Side-chain recognition between a minibinder and a bacterial monooxygenase

The target is an antibiotic biosynthesis monooxygenase from Oceanidesulfovibrio marinus, or possibly one domain of it, with the sequence: MIVWHSLWQRRLVRAAHSHAKEHATRRPLMSNEPVIVLAMLKFKGPIPQSVLDYLPEVVAKTRAEEGCNSYVPHVPMDGEANQIYLHESWRSKEDLDIHLKTPHLQKLVEVAGPHLAADLDVTLWKSAL

The starting design is a helical minibinder of 63 residues: MTREEQIEIIFRLMERLAAKGLSPEEVLQAVRVVLKLYPGLGLDEEVVEDFARDVIREARERQ

Here is the predicted structure of the unmutated complex.
């Protein structure tokens, strides 16, 4: 009997494999350059209370990570708040990868994810200076 | 982190969301946050949504 998620894992690995070669040749990791994440979490309606209630915990736990330089959620200054803008700084890409495995990040995605609008935006940046 | 580890994160998130009764579109929306942090995987959203449909179907058949 074949375990259901080993079939799923094989399909996802095959799909990822067909695109992997472009990635491997273009971006050497030269140093521990800080990585900036700009994440616009747009919601289908007002920011859910469950998200607002969880924010203090995820912020505290994220800021406690050794690789986190800063982690700041923002809301609009005016009107109905239906989005959160996260401005994050990480010591390195490897430290961001560690963050993505944490239970507190995965819970944020679980709590917020079902309420997000399709036009959310998450991008990675380096300092221009 | 290896591509296999990145894919494992996405798969586990999909399983958790499917267990909560989300639609394929809702699962894709939640997973999209993580996909944008791993652009080198080369997983397009149509592929991810197809996998979400199958994960949801399996979760419902186990009930």
């Amino acid at each position: 009997m074949i375990v259901w998620h080993s079939l799923w894992q094989r399909r996802l690995v095959r799909a990822a494999h067909s695109h992997a070669k472009e990635h491997a040749t273009r971006r050497p990791l030269m140093s521990n350059e800080p990585v900036i994440v700009l994440a616009m979490l747009k919601f289908k309606g007002p920011i859910p209370q469950s998200v607002l209630d969880y924010l203090p915990e995820v912020v505290a736990k994220t800021r406690a990570e050794e690789g986190c330089n800063s982690y700041v959620p923002h809301v609009p200054m005016d009107g109905e708040a239906n989005q959160i803008y996260l401005h994050e700084s990480w010591r390195s890409k490897e430290d961001l990868d560690i963050h993505l495995k944490t239970p507190h990040l995965q819970k944020l995605v679980e709590v917020a994810g079902p309420h997000l609008a399709a036009d959310l935006d998450v991008t990675l940046w380096k300092s221009a200076l | 982190m290896t591509r296999e580890e990145q894919i494992e994160i996405i798969f586990r998130l999909m399983e958790r969301l499917a267990a909560k009764g989300l639609s394929p579109e809702e699962v894709l929306q939640a997973v999209r946050v993580v996909l944008k942090l791993y652009p080198g995987l080369g997983l397009d959203e149509e592929v991810v949504e197809d996998f979400a449909r199958d994960v949801i179907r399996e979760a419902r058949e186990r009930q």

The site draws on the target's N-terminal helix and the loop after it, a helical stretch running from Asp97 to His115, and the loop and strands nearby. All structures and binding effects described here come from computation, and none has been measured. The starting design has no reliably modelled position on the target. Each variant is made from the running best and compared with it.

R12K+G42V is predicted to be beneficial. The binder now takes up a defined position, in which its loop residue Val42 grazes target Ala15, while Lys12 in helix 1 has no lasting contact. So little contact hardly explains the gain. Valine allows far fewer backbone conformations than glycine and may steady the loop, although the two mutations are not separated here. Both are carried forward.

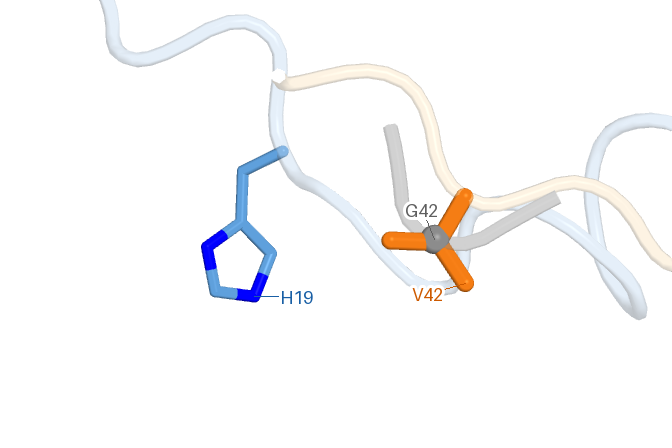
G42V near target His19, with the old side chain in gray, the new one in orange and target residues in blue. Throughout, dashed lines are the polar contacts of just the one model drawn; the description keeps to bonds found in a majority of the models.

Y38F+E58Q is predicted to be neutral. Binder loop residue 38 lies against target Leu100 with or without its hydroxyl, and residue 58 in helix 3 lies against target Trp4 as either acid or amide. Elsewhere, binder Val33 reaches target Leu116 and binder Met1 leaves target Leu100. Both mutations preserve shape, which may be all these contacts require in this pose. The running best is unchanged.

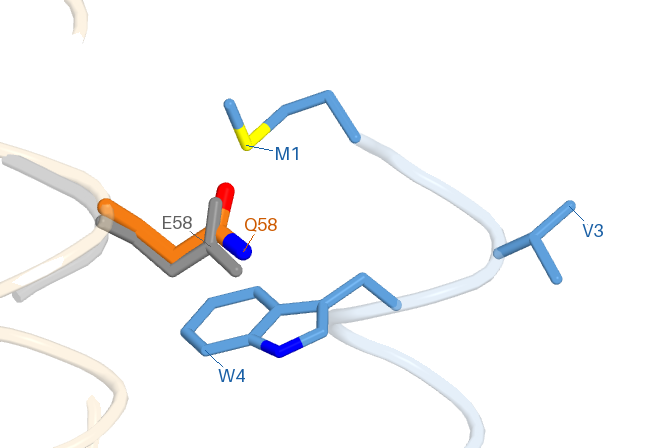
E58Q with target Met1, Val3 and Trp4.

R3L+Q29R brings a large predicted loss, and the binder no longer settles in one position. In the running best, Arg3 of helix 1 rests on target Ala16, while Gln29 of helix 2 rests on target Leu116 and hydrogen-bonds to the backbone of Ala117. A longer, charged arginine may be unable to reproduce the glutamine's fit, but the leucine could also contribute. Neither is kept.

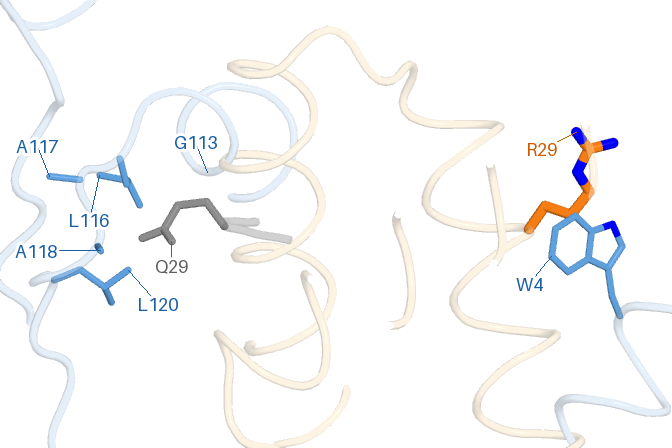
Q29R overlaid on the earlier pose, near target Leu116, Ala117 and Ala118.

With I9F+D50S, predicted affinity is much lower. No dependable pose remains, although the original residues make only glancing contacts: Ile9 in helix 1 with target Leu100 and Gln106, and Asp50 in helix 3 with target Arg11. The ring may crowd its surroundings, or serine may give up a useful attraction to the arginine. The variant is set aside.

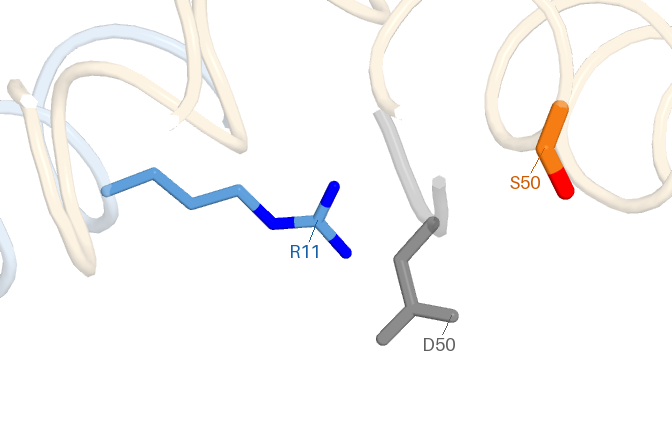
D50S overlaid on the earlier pose, beside target Arg11.

R3A+E61R leaves predicted affinity about the same. Alanine gives up the contact of binder Arg3 with target Ala16, and position 61 in helix 3 stays clear of the target with either charge. Other contacts shift: binder Asp54 gains a hydrogen bond to target Trp8, for example, while binder Lys36 leaves target Val122. Arg3 thus seems dispensable at this stage, which casts more suspicion on Q29R in the earlier pair. The running best stands.

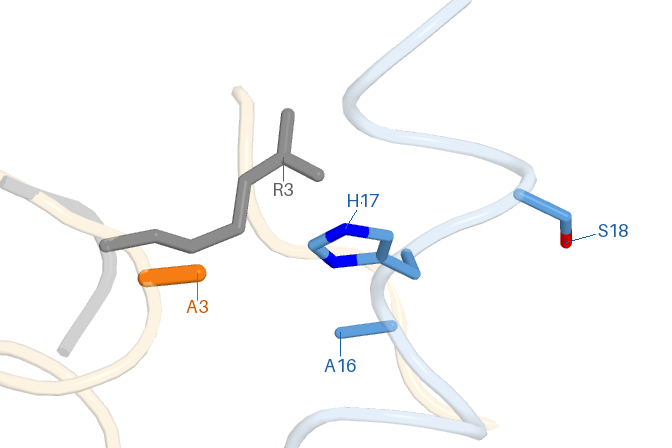
R3A with target Ala16, His17 and Ser18.

L17K+L43W is predicted to be strongly deleterious. Beforehand, Leu17 in helix 1 sits against target Glu110 and Pro114, and loop residue Leu43 against target Ala15. Afterwards the binder cannot be placed with confidence. Lysine might seem a natural partner for the glutamate, but it covers a proline ring less well than leucine, and tryptophan may be too bulky for the space beside Ala15. Both leucines stay.

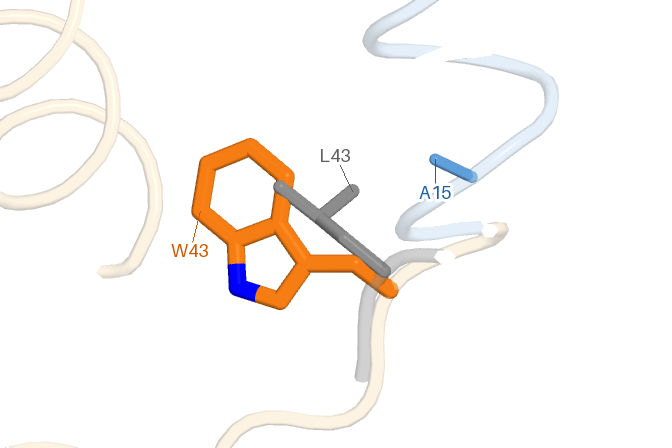
L43W overlaid on the earlier pose, beside target Ala15.

E4F+L17G also gives a large predicted loss, with no defined complex. Glu4 in helix 1 has no regular partner on the target, so the direct contacts at stake are those of Leu17 with target Glu110 and Pro114. Glycine removes that side chain and tends to destabilize a helix, making it the likelier cause. Neither mutation is adopted.

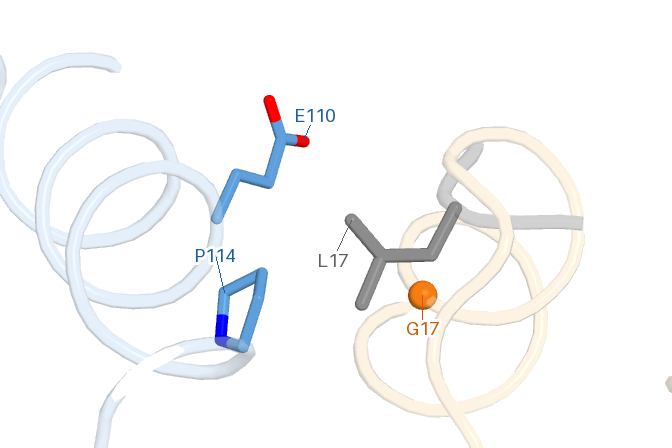
L17G with target Glu110 and Pro114.

For I9M+E26R, predicted affinity falls sharply and the pose becomes uncertain. Glu26 in helix 2 had rested on target Pro114, and arginine changes both its reach and its charge. Methionine replaces the lightly engaged Ile9 with a more flexible chain. Both replacements of Ile9 accompany losses, which may reflect a role in the binder's own packing, but each has a partner mutation. The pair is dropped.

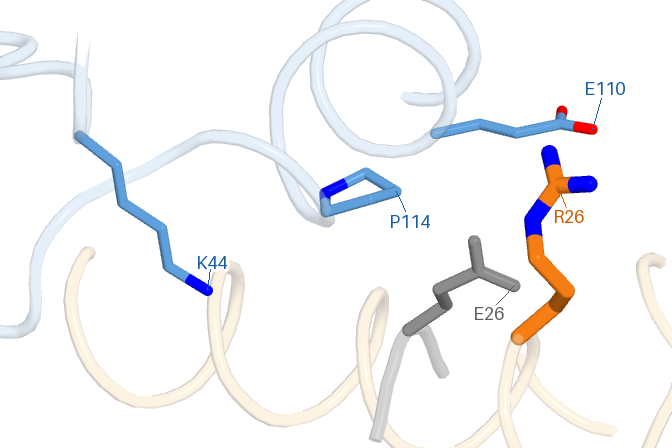
E26R with target Lys44, Glu110 and Pro114.

E25D+V42G is predicted to be deleterious. Glu25 in helix 2 has no persistent target contact, and binder Val42 only brushes target Ala15, yet the defined pose disappears. Restoring glycine while retaining Lys12 supports the idea that valine helped to organize the loop. Aspartate is a poorer helix former than glutamate, however, and may share the blame. The running best keeps Glu25 and Val42.

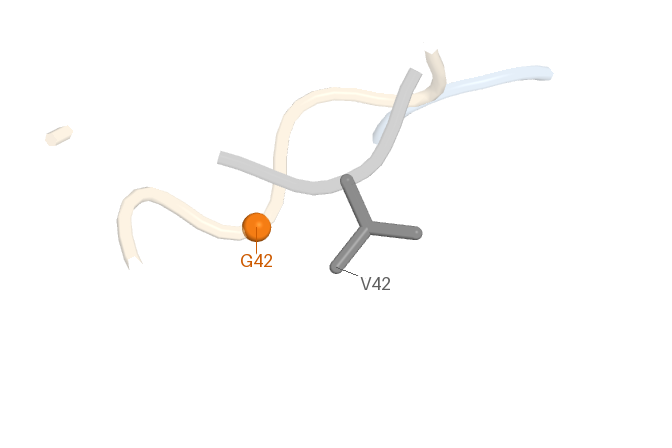
V42G overlaid on the earlier pose, with no target residue close enough to be drawn.

A large predicted loss follows from Q29L+A30F. These neighbors in helix 2 originally meet adjoining parts of the target: Gln29 at Leu116 and the Ala117 backbone, and Ala30 at Gly113 and Pro114. The variant has no reliable placement. Leucine cannot make the glutamine's hydrogen bond, and because a glycine lets another helix approach closely, a phenyl ring opposite Gly113 probably lacks room. Both are discarded.

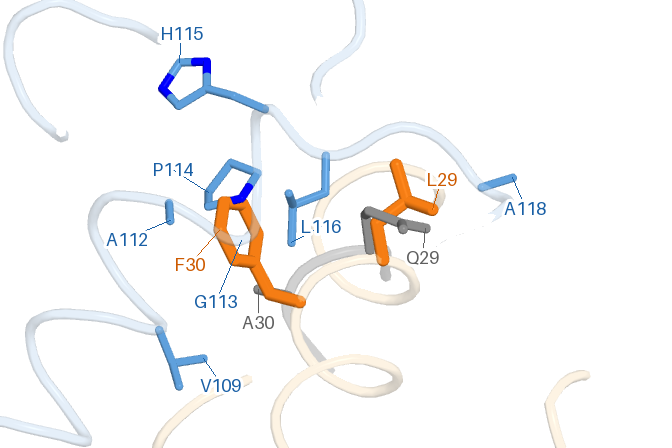
Q29L+A30F overlaid on the earlier pose, near target Gly113, Pro114 and Leu116.

F51Y+D54F is predicted to be strongly deleterious. In helix 3 of the running best, Phe51 lies against target Trp8 and Asp54 just reaches target Trp4. With both side chains enlarged, the binder loses its defined position. Aromatic rings can pair well with tryptophan, but here the added bulk may overfill the space along the target's N-terminal helix. The variant goes no further.

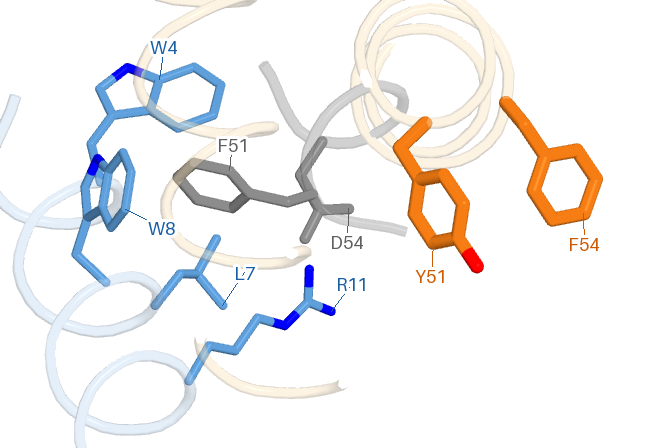
F51Y+D54F overlaid on the earlier pose, with target Trp4, Trp8 and Arg11.

F11I+L22Y produces a large predicted gain. In helix 1, Phe11 had contacted target Trp4 and Trp8, whereas Ile11 meets His5, Gln9 and Leu12. Binder Glu8 and Glu15 also engage target His5, although binder Met1 leaves target Leu100. In the binder's loop, Tyr22 keeps the leucine's contact with target Pro114 and extends to His115, adding a hydrogen bond. The smaller isoleucine may let the target's N-terminal helix seat differently, while tyrosine offers both a ring for the proline and a polar tip. Their shares of the gain are unknown, and both enter the running best.

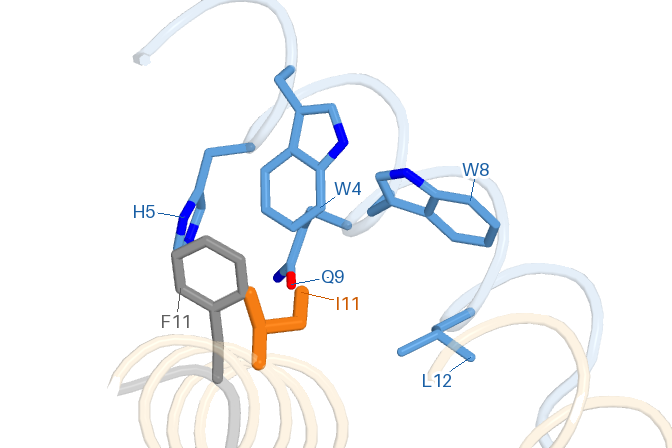
F11I with target Trp4, His5, Trp8, Gln9 and Leu12.

With F51T+V55A, predicted affinity is much higher. Thr51 in helix 3 retains the phenylalanine's contacts with target Trp8 and Leu12 and adds Arg11. Ala55 meets Trp8, which the larger valine did not steadily reach. Helix 1 adjusts too: Met14 contacts target Trp8, Arg3 hydrogen-bonds to the backbone of target Val13, Ile7 trades target Leu12 for Ala16, and Glu8 releases target His5. Together the smaller side chains appear to open a recess for the tryptophan, a reading consistent with the predicted loss on enlarging positions 51 and 54. Both are carried forward.

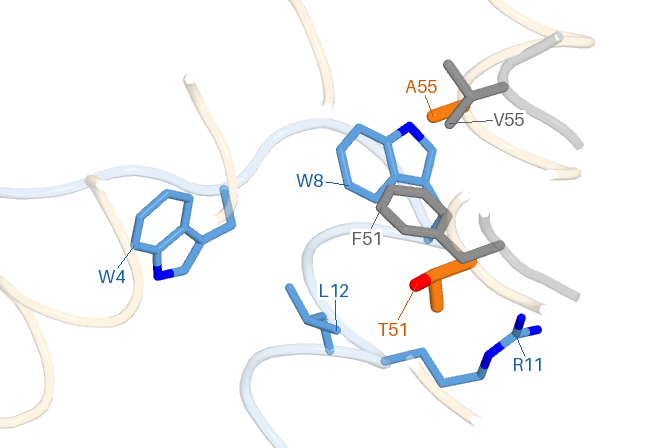
F51T+V55A with target Trp4, Trp8, Arg11 and Leu12.

E15K+A30I is predicted to be strongly deleterious, leaving no settled pose. Glu15 in helix 1 had lain against target Trp8 and hydrogen-bonded to Gln9, and lysine cannot accept a hydrogen bond as a carboxylate does. Ala30 in helix 2 had faced target Gly113, where isoleucine, like phenylalanine, may be too large. Either could account for the result, and neither is retained.

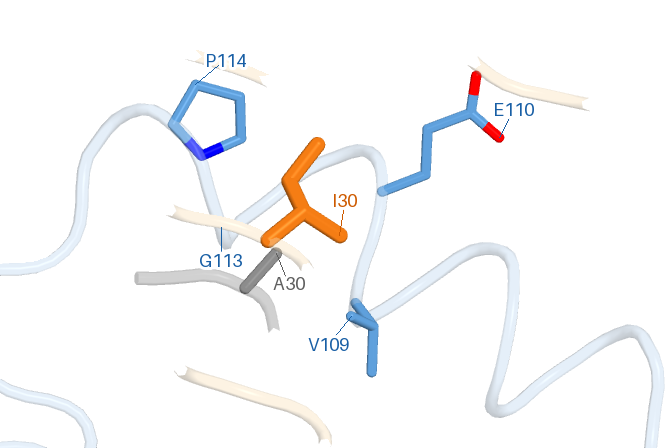
A30I with target Val109, Glu110, Gly113 and Pro114.

E15K+L43E likewise carries a large predicted loss, and the complex is again ill defined. Besides altering the binder's contact with target Trp8 and Gln9, it puts a charge in the loop where Leu43 covered target Leu12, Ala15 and Ala16. Those side chains offer nothing to compensate a carboxylate for shedding water. E15K recurs without being isolated, so its own cost is uncertain. The running best is unaltered.

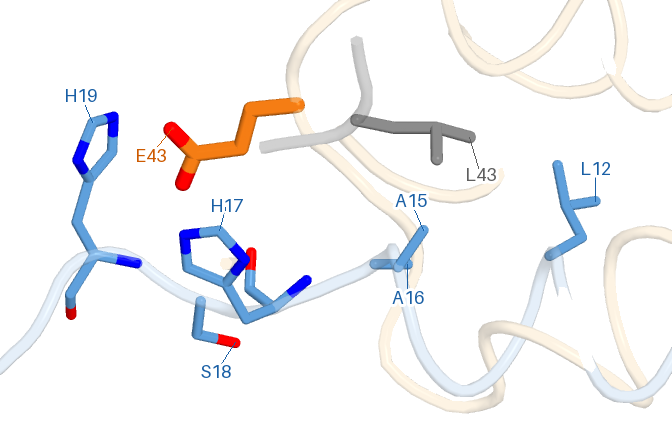
L43E overlaid on the earlier pose, near target Leu12, Ala15 and Ala16.

For E5N+V33M, predicted affinity is lower, although the pose survives. Asn5 in helix 1 loses the salt bridge that Glu5 made with target Lys101. Met33 in helix 2 keeps the valine's contacts with target Val109 and Leu120 and adds Leu116, but binder Leu37 leaves target Leu100 and binder Thr51 leaves target Arg11. The extra hydrophobic contact apparently fails to offset the missing ion pair or a disturbance of the fit. The pair is not kept.

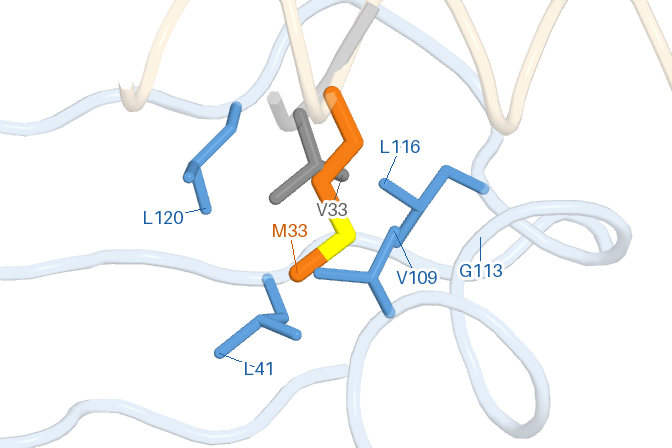
V33M with target Val109, Leu116 and Leu120.

L17Y+L43E results in a large predicted loss, and no clear pose emerges. Tyrosine replaces the helix 1 leucine lying on target Glu110 and Pro114, while glutamate again replaces the loop leucine over target Leu12, Ala15 and Ala16. Charged, minimal and aromatic residues at position 17 all accompany losses, suggesting a preference for leucine's size and nonpolar surface, though L43E alone might explain this case. Both are left out.

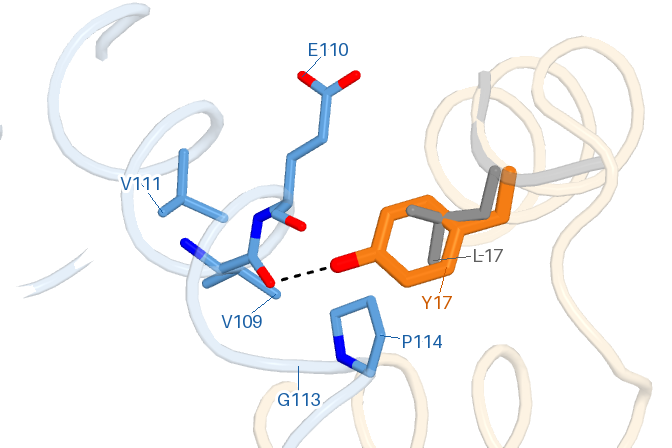
L17Y with target Glu110, Gly113 and Pro114.

The best design overall carries F11I+R12K+L22Y+G42V+F51T+V55A. Its predicted affinity is much higher than that of the starting design, and its interface is modelled with confidence. Its sequence is: MTREEQIEIIIKLMERLAAKGYSPEEVLQAVRVVLKLYPGLVLDEEVVEDTARDAIREARERQ

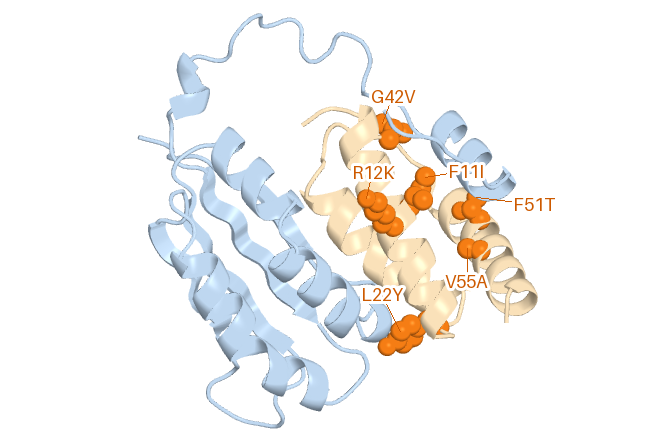
The final complex, with the target in pale blue, the binder in pale orange and side chains that differ from the start as orange spheres.

The predictions favor a binder that makes room for the target's N-terminal helix. Target Trp8 is surrounded by binder Met14, Glu15, Thr51, Asp54, Ala55 and Glu58, with small residues favored together at 51 and 55 and an aliphatic Ile11 nearby against target Gln9. Binder Leu43 supplies nonpolar cover for target Leu12, Ala15 and Ala16, and Val42, favored over glycine, makes a backbone hydrogen bond with target His17.

On the other side of the site, the predictions favor Leu17 and Tyr22 against target Pro114, a small Ala30 opposite target Gly113, and Gln29 beside target Leu116. Binder Val33, Leu37 and Tyr38 cover the hydrophobic patch formed by target Leu100, Val109, Leu120 and Val122. Complementary charges complete the modelled interface, with binder Glu5, Lys20 and Asp54 pairing with target Lys101, Glu110 and Arg11, respectively. The changes to avoid appear to be added bulk at binder positions 30, 43, 51 and 54, charge in place of Leu17 or Leu43, and the loss of polar partners at 5, 15 and 29. Because every variant changes two residues, these preferences remain inferences from paired mutations.